The target is a nitroreductase from Mycobacteriales, possibly a single domain of it: MAEKQTPFFISKIAKYLLKPMSQSNSWLYRRTGGRVMGSLGGRDLCLLTTIGRKSGQERTQALLYVADGDDVLLVAAQGGLPKNPMWLLNLRADPHVRIQRGPTTMPMIAHEVDDAERAELWPRLVKHYSGWGQYQSWTDRVIPVVRCTPA

The starting binder is a 125-residue nanobody: QVQLVESGGGSVQAGGSLRLSCAASGKTLSGLVIGWFRQAPGKEREGVAALSSVIGSTYYADSVKGRFTVSLDNAKNTVYLQMNSLKPEDTALYYCAAGPDPDSLSLYPEYYDYWGQGTQVTVSA

The two are predicted to dock like this:
């Protein structure tokens, strides 16, 4: 699978590689991790794993995200309610998280961006999902933005 | 202020199918995250599936992936759980739940504010 190919060789190799991967590994991972890959017409989701601040146990949920190079941006909207989601509280207590996108899970470090970075990011985030702008209009809470970087 | 009523439970043999329904009143489900949970005797309540029509996504527990499908009928304000290839270990009291954050699909009960009374599913060997 880690082979370099010419255009012709790539076409032949891709046929053989795609066939087995589609039938065995890819199908299983799409079904099991399917929030990101199996959502037709939906937006991309990641699986965020945080350490529960009260329990000390891992907590995993599917969230909307925006890729920024190797970084992952998360928006703590909580549907526009005046309270923060539990996953934000968890990563405030322990910023070591894991993020799965498709079949790949990476350890990452989470931090809330400051006001200046938030102001730069916010127009792009709302363009990606206008619901975040609407949620912000429903609350006086400045909805936090979290940048996750590879650990 | 949201009432959730589950129906469609019953007894079935292993390998069979059932479809659970959860009818909602008070609020439309399309703006919420909807979850299905189950609790077997002597076990903790566990999340089975979650759906948000706002972001067009679903999330399933590993134990039910490929066998269960969650869906929403907006016109009837009703969410369904289609359960196929049922196993004895699927025997449980099944609950419908709704939460306020459609951007986060969680299988943890603390993310959900509104709960139904439950419907029993029994799968015999």
């Amino acid at each position: 699978m880690a082979e370099k190919q010419t255009p012709f060789f790539i076409s032949k190799i891709a046929k053989y590689l795609l066939k087995p991967m589609s039938q065995s590994n890819s199908w299983l991972y799409r079904r099991t991790g399917g929030r990101v890959m199996g959502s037709l017409g939906g937006r991309d989701l990641c699986l965020l794993t945080t350490i529960g601040r009260k329990s000390g146990q891992e907590r995993t949920q599917a969230l909307l995200y925006v890729a920024d190079g190797d970084d992952v941006l998360l928006v703590a909207a909580q549907g526009g309610l005046p309270k923060n989601p539990m996953w934000l509280l968890n990563l405030r207590a322990d910023p070591h998280v894991r993020i799965q996108r498709g079949p790949t899970t990476m350890p990452m470090i989470a931090h809330e961006v400051d006001d200046a970075e938030r102001a730069e990011l916010w127009p792009r985030l709302v363009k990606h999902y206008s619901g975040w702008g609407q949620y912000q209009s429903w609350t006086d809470r400045v909805i936090p933005v979290v940048r996750c970087t590879p650990a | 202020q949201v009432q959730l009523v589950e129906s469609g439970g019953g007894s079935v043999q292993a390998g069979g199918s059932l479809r659970l329904s959860c009818a909602a009143s008070g609020k439309t489900l399309s703006g919420l995250v909807i979850g299905w949970f189950r609790q077997a005797p002597g076990k903790e309540r566990e999340g089975v599936a979650a759906l948000s029509s706002v972001i067009g996504s679903t999330y399933y527990a590993d134990s039910v992936k490929g066998r269960f499908t969650v869906s929403l009928d907006n016109a009837k304000n009703t969410v369904y759980l289609q359960m196929n290839s049922l196993k004895p270990e699927d025997t449980a009291l099944y609950y419908c739940a709704a939460g306020p954050d459609p951007d986060s699909l969680s299988l943890y009960p603390e993310y959900y504010d509104y709960w139904g009374q439950g419907t029993q599913v029994t799968v015999s060997a």

The site includes target strand residues Leu45, Leu47 and Glu58 to Leu64, with nearby loops and helices. The nanobody meets it mainly through its CDR2 and CDR3 loops. Numbering is sequential along each chain, not by an antibody scheme, and residues belong to the binder unless marked as the target's.

All structures and outcomes here come from computational prediction, not measurement. Each mutant is made from, and compared with, the best design so far, called the working design.

## Mutant 1

Q: In CDR3, Leu105 makes a backbone hydrogen bond with target Ala62, while Glu110 forms a salt bridge with target Arg59 and rests against target Met86. Do p.Leu105Phe and p.Glu110Asp make this binder stickier?

A: No, it is predicted to be far less sticky. No reliable pose emerges. The shorter aspartate may struggle to reach the arginine, or phenylalanine may crowd the strand.

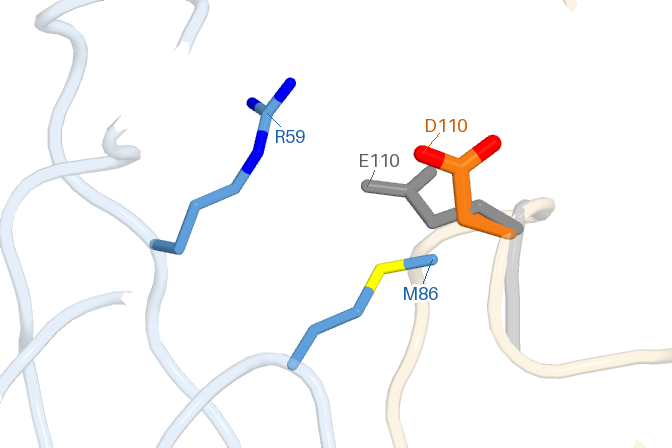
Mutation p.Glu110Asp overlaid on the earlier pose, with the old side chain gray, the new one orange, and target Arg59 and Met86 blue. In every panel, a dashed line is a polar contact in that particular model; a bond that most other predictions lack is treated as absent in the text.

## Mutant 2

Q: Leu105 pairs with target Ala62, and CDR3's Tyr111 touches target Met86 and hydrogen-bonds to target Gln61 and the backbone of target Trp87. Do p.Leu105Thr and p.Tyr111Ser compromise recognition of the target?

A: Yes, predicted recognition is severely compromised. The binder's placement becomes uncertain, and neither mutation can be blamed separately.

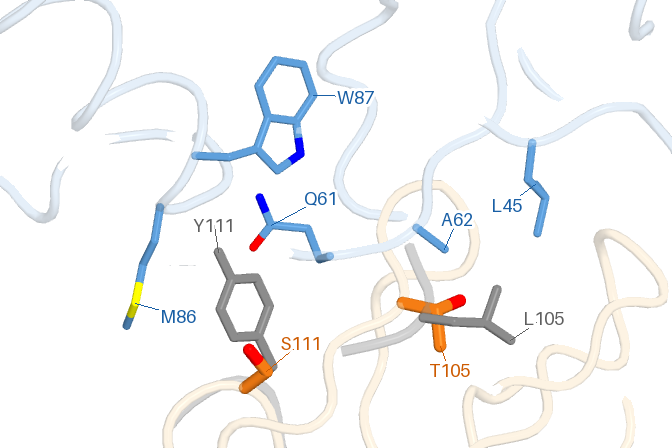
Mutations p.Leu105Thr and p.Tyr111Ser overlaid near target Gln61, Ala62, Met86 and Trp87.

## Mutant 3

Q: Tyr59 in CDR2 lies against target Leu47 and Ala62, while Ser104 in CDR3 grazes target Gln61 to Leu63 and Trp87. Should I expect p.Tyr59Met and p.Ser104Leu to boost binding?

A: No, expect a steep decline. No dependable complex is modelled. Flexible methionine may be a poor substitute for a broad aromatic ring, though either mutation could be responsible.

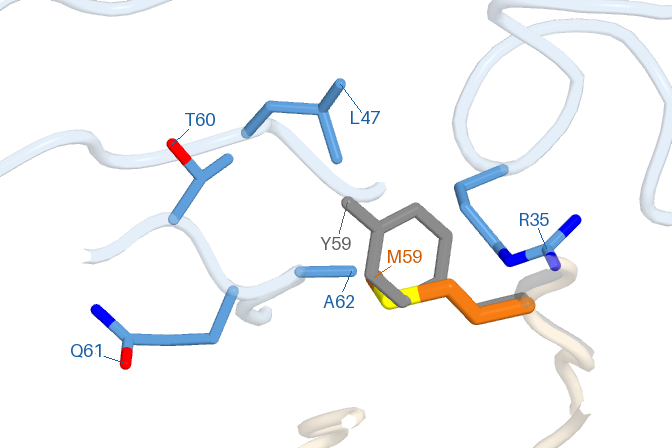
Mutation p.Tyr59Met overlaid near target Leu47 and Ala62.

## Mutant 4

Q: CDR3's Tyr108 lies along target Arg59 and Thr60, hydrogen-bonding to the latter's backbone, and Tyr111 meets target Gln61, Met86 and Trp87. Do p.Tyr108Phe and p.Tyr111Trp make the binder stickier?

A: No, it is computed to be much less sticky. Its position is unresolved. Both mutations remove a hydroxyl and tryptophan adds bulk, so lost hydrogen bonding or crowding may contribute.

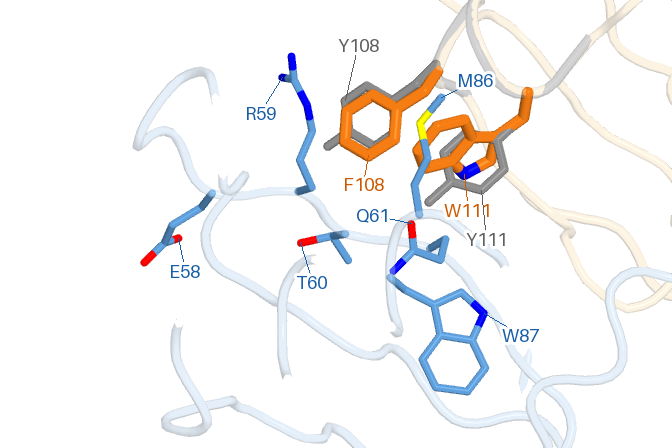
Mutations p.Tyr108Phe and p.Tyr111Trp overlaid near target Arg59, Thr60, Gln61 and Met86.

## Mutant 5

Q: Ser57 in CDR2 touches target Leu45. Asp103 in CDR3 sits against target Leu64, pairs with its backbone and hydrogen-bonds to target Trp132. Do p.Ser57Gln and p.Asp103His compromise recognition?

A: Yes, recognition is predicted to suffer. The new contacts are uncertain, but either larger polar side chain might fit poorly against these nonpolar neighbours.

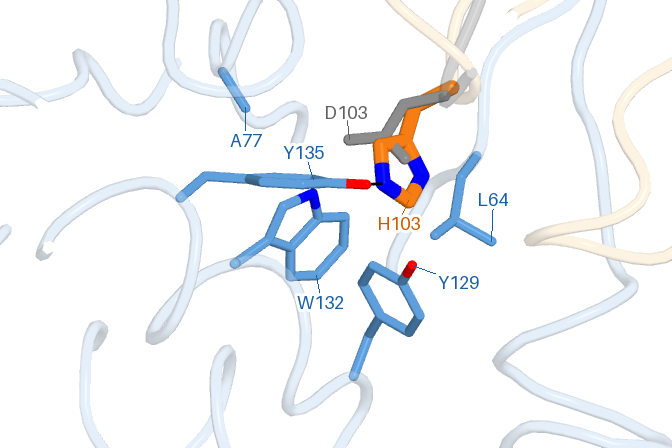
Mutation p.Asp103His beside target Leu64, Tyr129, Trp132 and Tyr135.

## Mutant 6

Q: In CDR2, Ile55 contacts target Leu45 and Leu64, and Tyr59 contacts target Leu47 and Ala62. Should I expect p.Ile55Phe and p.Tyr59Ala to boost binding?

A: No, expect a large drop. The binder cannot be placed reliably. Alanine probably leaves target Leu47 uncovered, and phenylalanine may be too bulky at position 55.

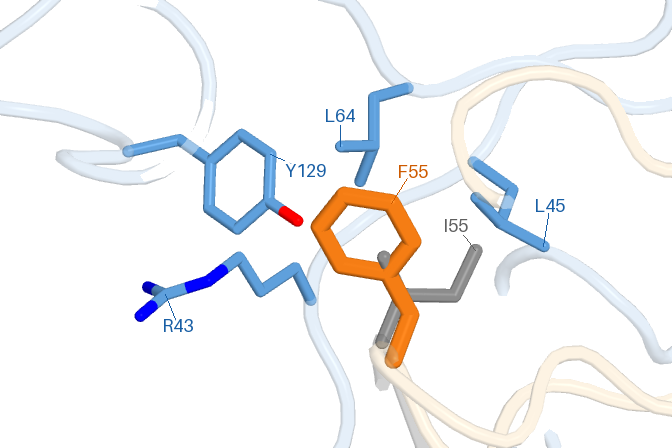
Mutation p.Ile55Phe overlaid near target Leu45, Leu64 and Tyr129.

## Mutant 7

Q: Ser57 touches target Leu45, while Asp103 hydrogen-bonds with target Leu64 and Trp132. Do p.Ser57Ala and p.Asp103Leu make the binder stickier?

A: Yes, it is predicted to be stickier, and both mutations enter the working design. Ala57 still touches target Leu45. Leu103 keeps the backbone bond and nestles among target Leu64, Tyr129, Trp132 and Tyr135. As the pose shifts, Ser104 gains a hydrogen bond to target Gln61, and Tyr111 loses its bond to target Trp87. This largely aromatic pocket probably prefers leucine to a charge that is costly to bury, although Ala57 may also help.

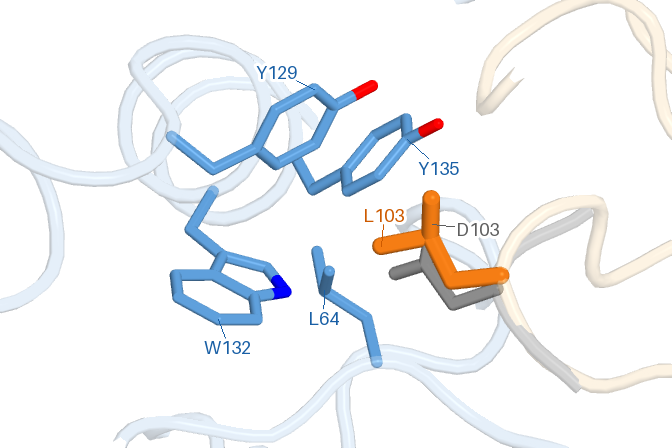
Mutation p.Asp103Leu among target Leu64, Tyr129, Trp132 and Tyr135, with the old binder laid onto the new pose.

## Mutant 8

Q: Thr58 in CDR2 only brushes target Asn25, Ser26, Tyr29 and Met37, and Asp113 in CDR3 just reaches target Lys83. Do p.Thr58Glu and p.Asp113Gly compromise recognition?

A: Yes, modelled recognition is badly compromised. The binder shifts, Glu58 grazes target Val36, and Gly113 has no consistent contact. Such faint contacts explain little, though glycine may loosen the loop or forfeit attraction to the lysine.

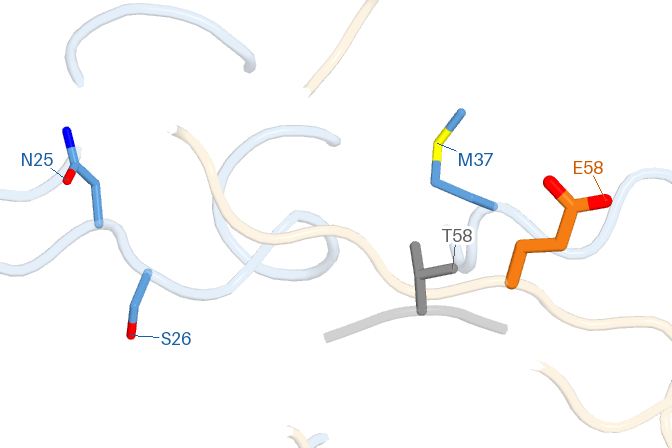
Mutation p.Thr58Glu beside target Asn25, Ser26 and Met37.

## Mutant 9

Q: Tyr111 now rests against target Gln61 and Met86. Should I expect p.Tyr111Asp to boost binding?

A: Yes, a large boost is predicted, and the mutation is kept. Asp111 hardly touches those residues. Framework Lys65 gains contact with target Arg30, Leu105 settles against target Ala62, and Glu110 leaves target Met86. These changes do not clearly explain so large a gain. The ring is evidently dispensable here, and removing it may let CDR3 sit more comfortably. Serine also removes it in mutant 2, but alongside a Leu105 mutation.

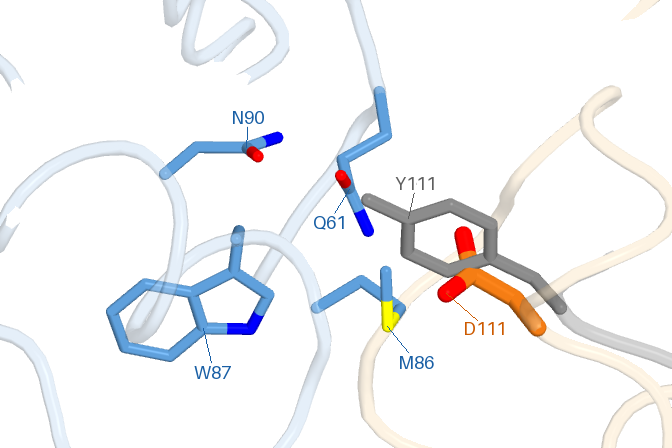
Mutation p.Tyr111Asp beside target Gln61, Met86, Trp87 and Asn90.

## Mutant 10

Q: Leu105 both leans on target Ala62 and pairs with its backbone. Does p.Leu105Gln make the binder stickier?

A: No, it is predicted to be far less sticky. No trustworthy pose remains. Glutamine could make the same backbone bond, so the side chain seems to matter. The phenylalanine and threonine double mutants are also consistent with a need for leucine's shape and nonpolar surface.

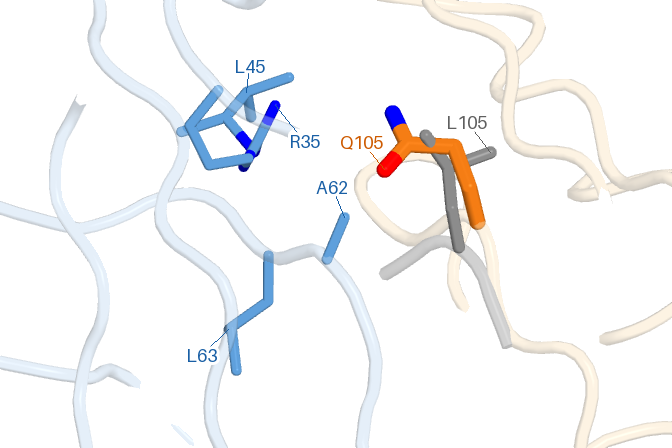
Mutation p.Leu105Gln overlaid near target Leu45, Ala62 and Leu63.

## Mutant 11

Q: In CDR2, Ser53 skims target Ala14 and Leu18, and Ile55 contacts target Leu45. Do p.Ser53Asp and p.Ile55Val compromise recognition?

A: No, predicted recognition improves, and both mutations are carried forward. In a shifted pose, Val55 still meets target Leu45, Asp53 has no regular partner, and Leu105 retains only its backbone bond with target Ala62. Valine seems large enough for this patch, but the contacts leave the gain unexplained.

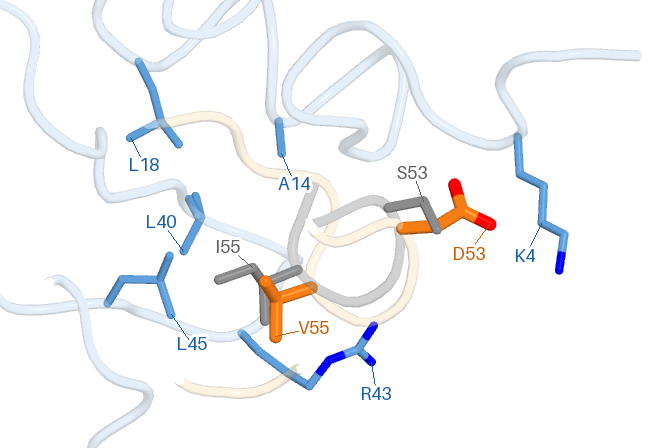
Mutations p.Ser53Asp and p.Ile55Val with target Ala14, Leu18 and Leu45.

## Mutant 12

Q: Tyr108 lies along target Arg59 and Thr60, and Asp113 now forms a salt bridge with target Lys83. Should I expect p.Tyr108Arg and p.Asp113Glu to boost binding?

A: No, expect a sharp decline. The complex is too uncertain to inspect. Arg108 may be repelled by target Arg59, and the longer glutamate may misalign the salt bridge.

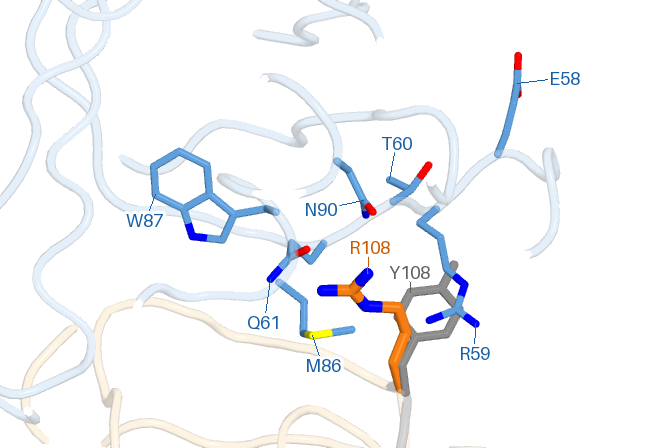
Mutation p.Tyr108Arg overlaid near target Glu58, Arg59 and Thr60.

## Mutant 13

Q: Leu103 occupies the aromatic pocket and pairs with the backbone of target Leu64. Does p.Leu103Pro make the binder stickier?

A: No, it is computed to be much less sticky. The pose changes, and Pro103 merely brushes target Leu63. Proline lacks a backbone NH and has little reach, which probably costs both the hydrogen bond and the pocket contacts.

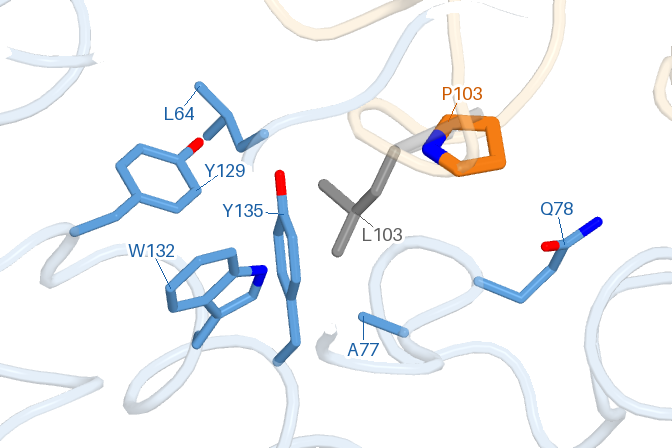
Mutation p.Leu103Pro with target Leu64, Tyr129, Trp132 and Tyr135.

## Mutant 14

Q: Tyr59 covers target Leu47, while Tyr108 engages target Arg59 and Thr60. Do p.Tyr59Trp and p.Tyr108His compromise recognition?

A: Yes, predicted recognition is compromised. The binder moves, and Trp59 spreads across target Leu47, Thr60 and Gln61. His108 touches and hydrogen-bonds to target Arg59, keeping the bond to target Thr60 but not the packing there. The added contacts may come at the expense of overall fit.

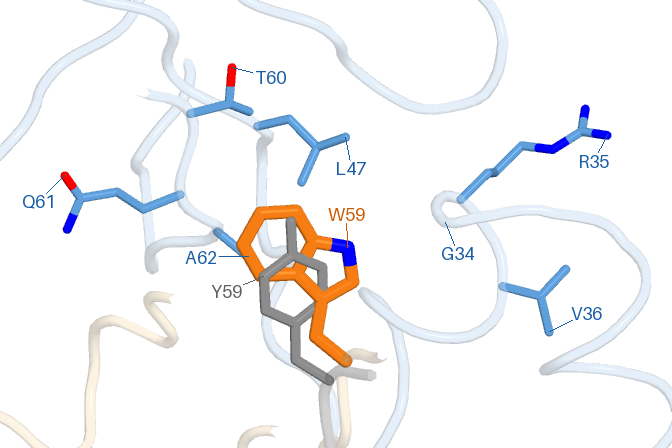
Mutation p.Tyr59Trp beside target Leu47, Thr60 and Gln61.

## Mutant 15

Q: Ser104 hydrogen-bonds to target Gln61. Should I expect p.Ser104Leu to boost binding?

A: No, expect essentially no change, so the working design keeps serine. Leu104 rests against target Gln61, Leu63 and Trp87. Ser106 now bonds to target Gln61 and Asp101 to the backbone of target Gln78, while Tyr108 loses packing against target Thr60. Gains and losses probably cancel. This tolerance points toward p.Tyr59Met as the problem in mutant 3, although the surrounding sequence differs.

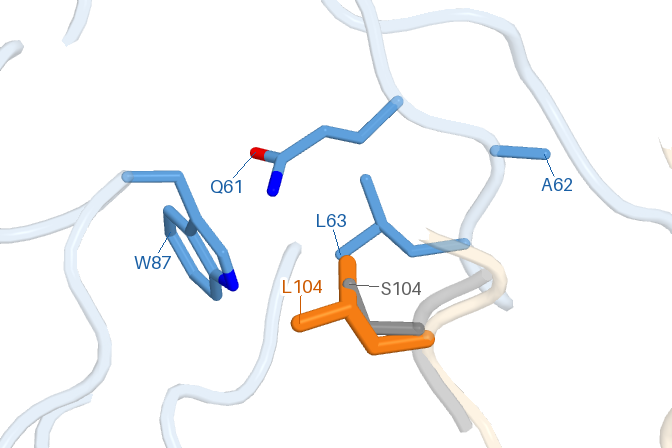
Mutation p.Ser104Leu beside target Gln61, Leu63 and Trp87.

## What the target wants

The best design overall is mutant 11: QVQLVESGGGSVQAGGSLRLSCAASGKTLSGLVIGWFRQAPGKEREGVAALSDVVGATYYADSVKGRFTVSLDNAKNTVYLQMNSLKPEDTALYYCAAGPDPLSLSLYPEDYDYWGQGTQVTVSA

It carries p.Ser53Asp, p.Ile55Val, p.Ser57Ala, p.Asp103Leu and p.Tyr111Asp. Its interface is confidently modelled, and its predicted binding is far better than the starting design's.

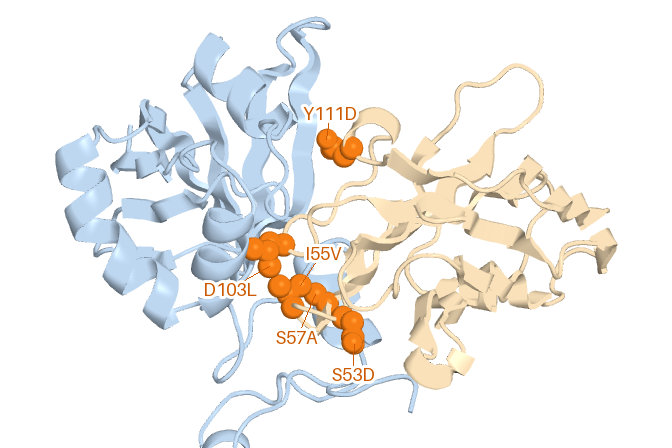
The whole final complex, with the target pale blue, the binder pale orange and the mutated side chains as orange spheres.

The predictions favor a CDR3 whose positions 103 and 105 pair with the backbone of target Leu64 and Ala62. Leucine suits both, with Leu103 filling the pocket beside target Tyr129, Trp132 and Tyr135. Around this core, the favored design keeps Tyr108 against target Arg59 and Thr60, and acidic Glu110 and Asp113 opposite target Arg59 and Lys83. In CDR2, small nonpolar Val55 meets target Leu45 and aromatic Tyr59 covers target Leu47. These surrounding preferences are less certain because they rest on paired mutations.

Position 111 is predicted to do much better with aspartate than tyrosine, while 104 accepts serine or leucine. The predictions argue most directly against proline at 103 and glutamine at 105, and more tentatively against replacing Tyr59 or Tyr108 or disturbing either salt bridge.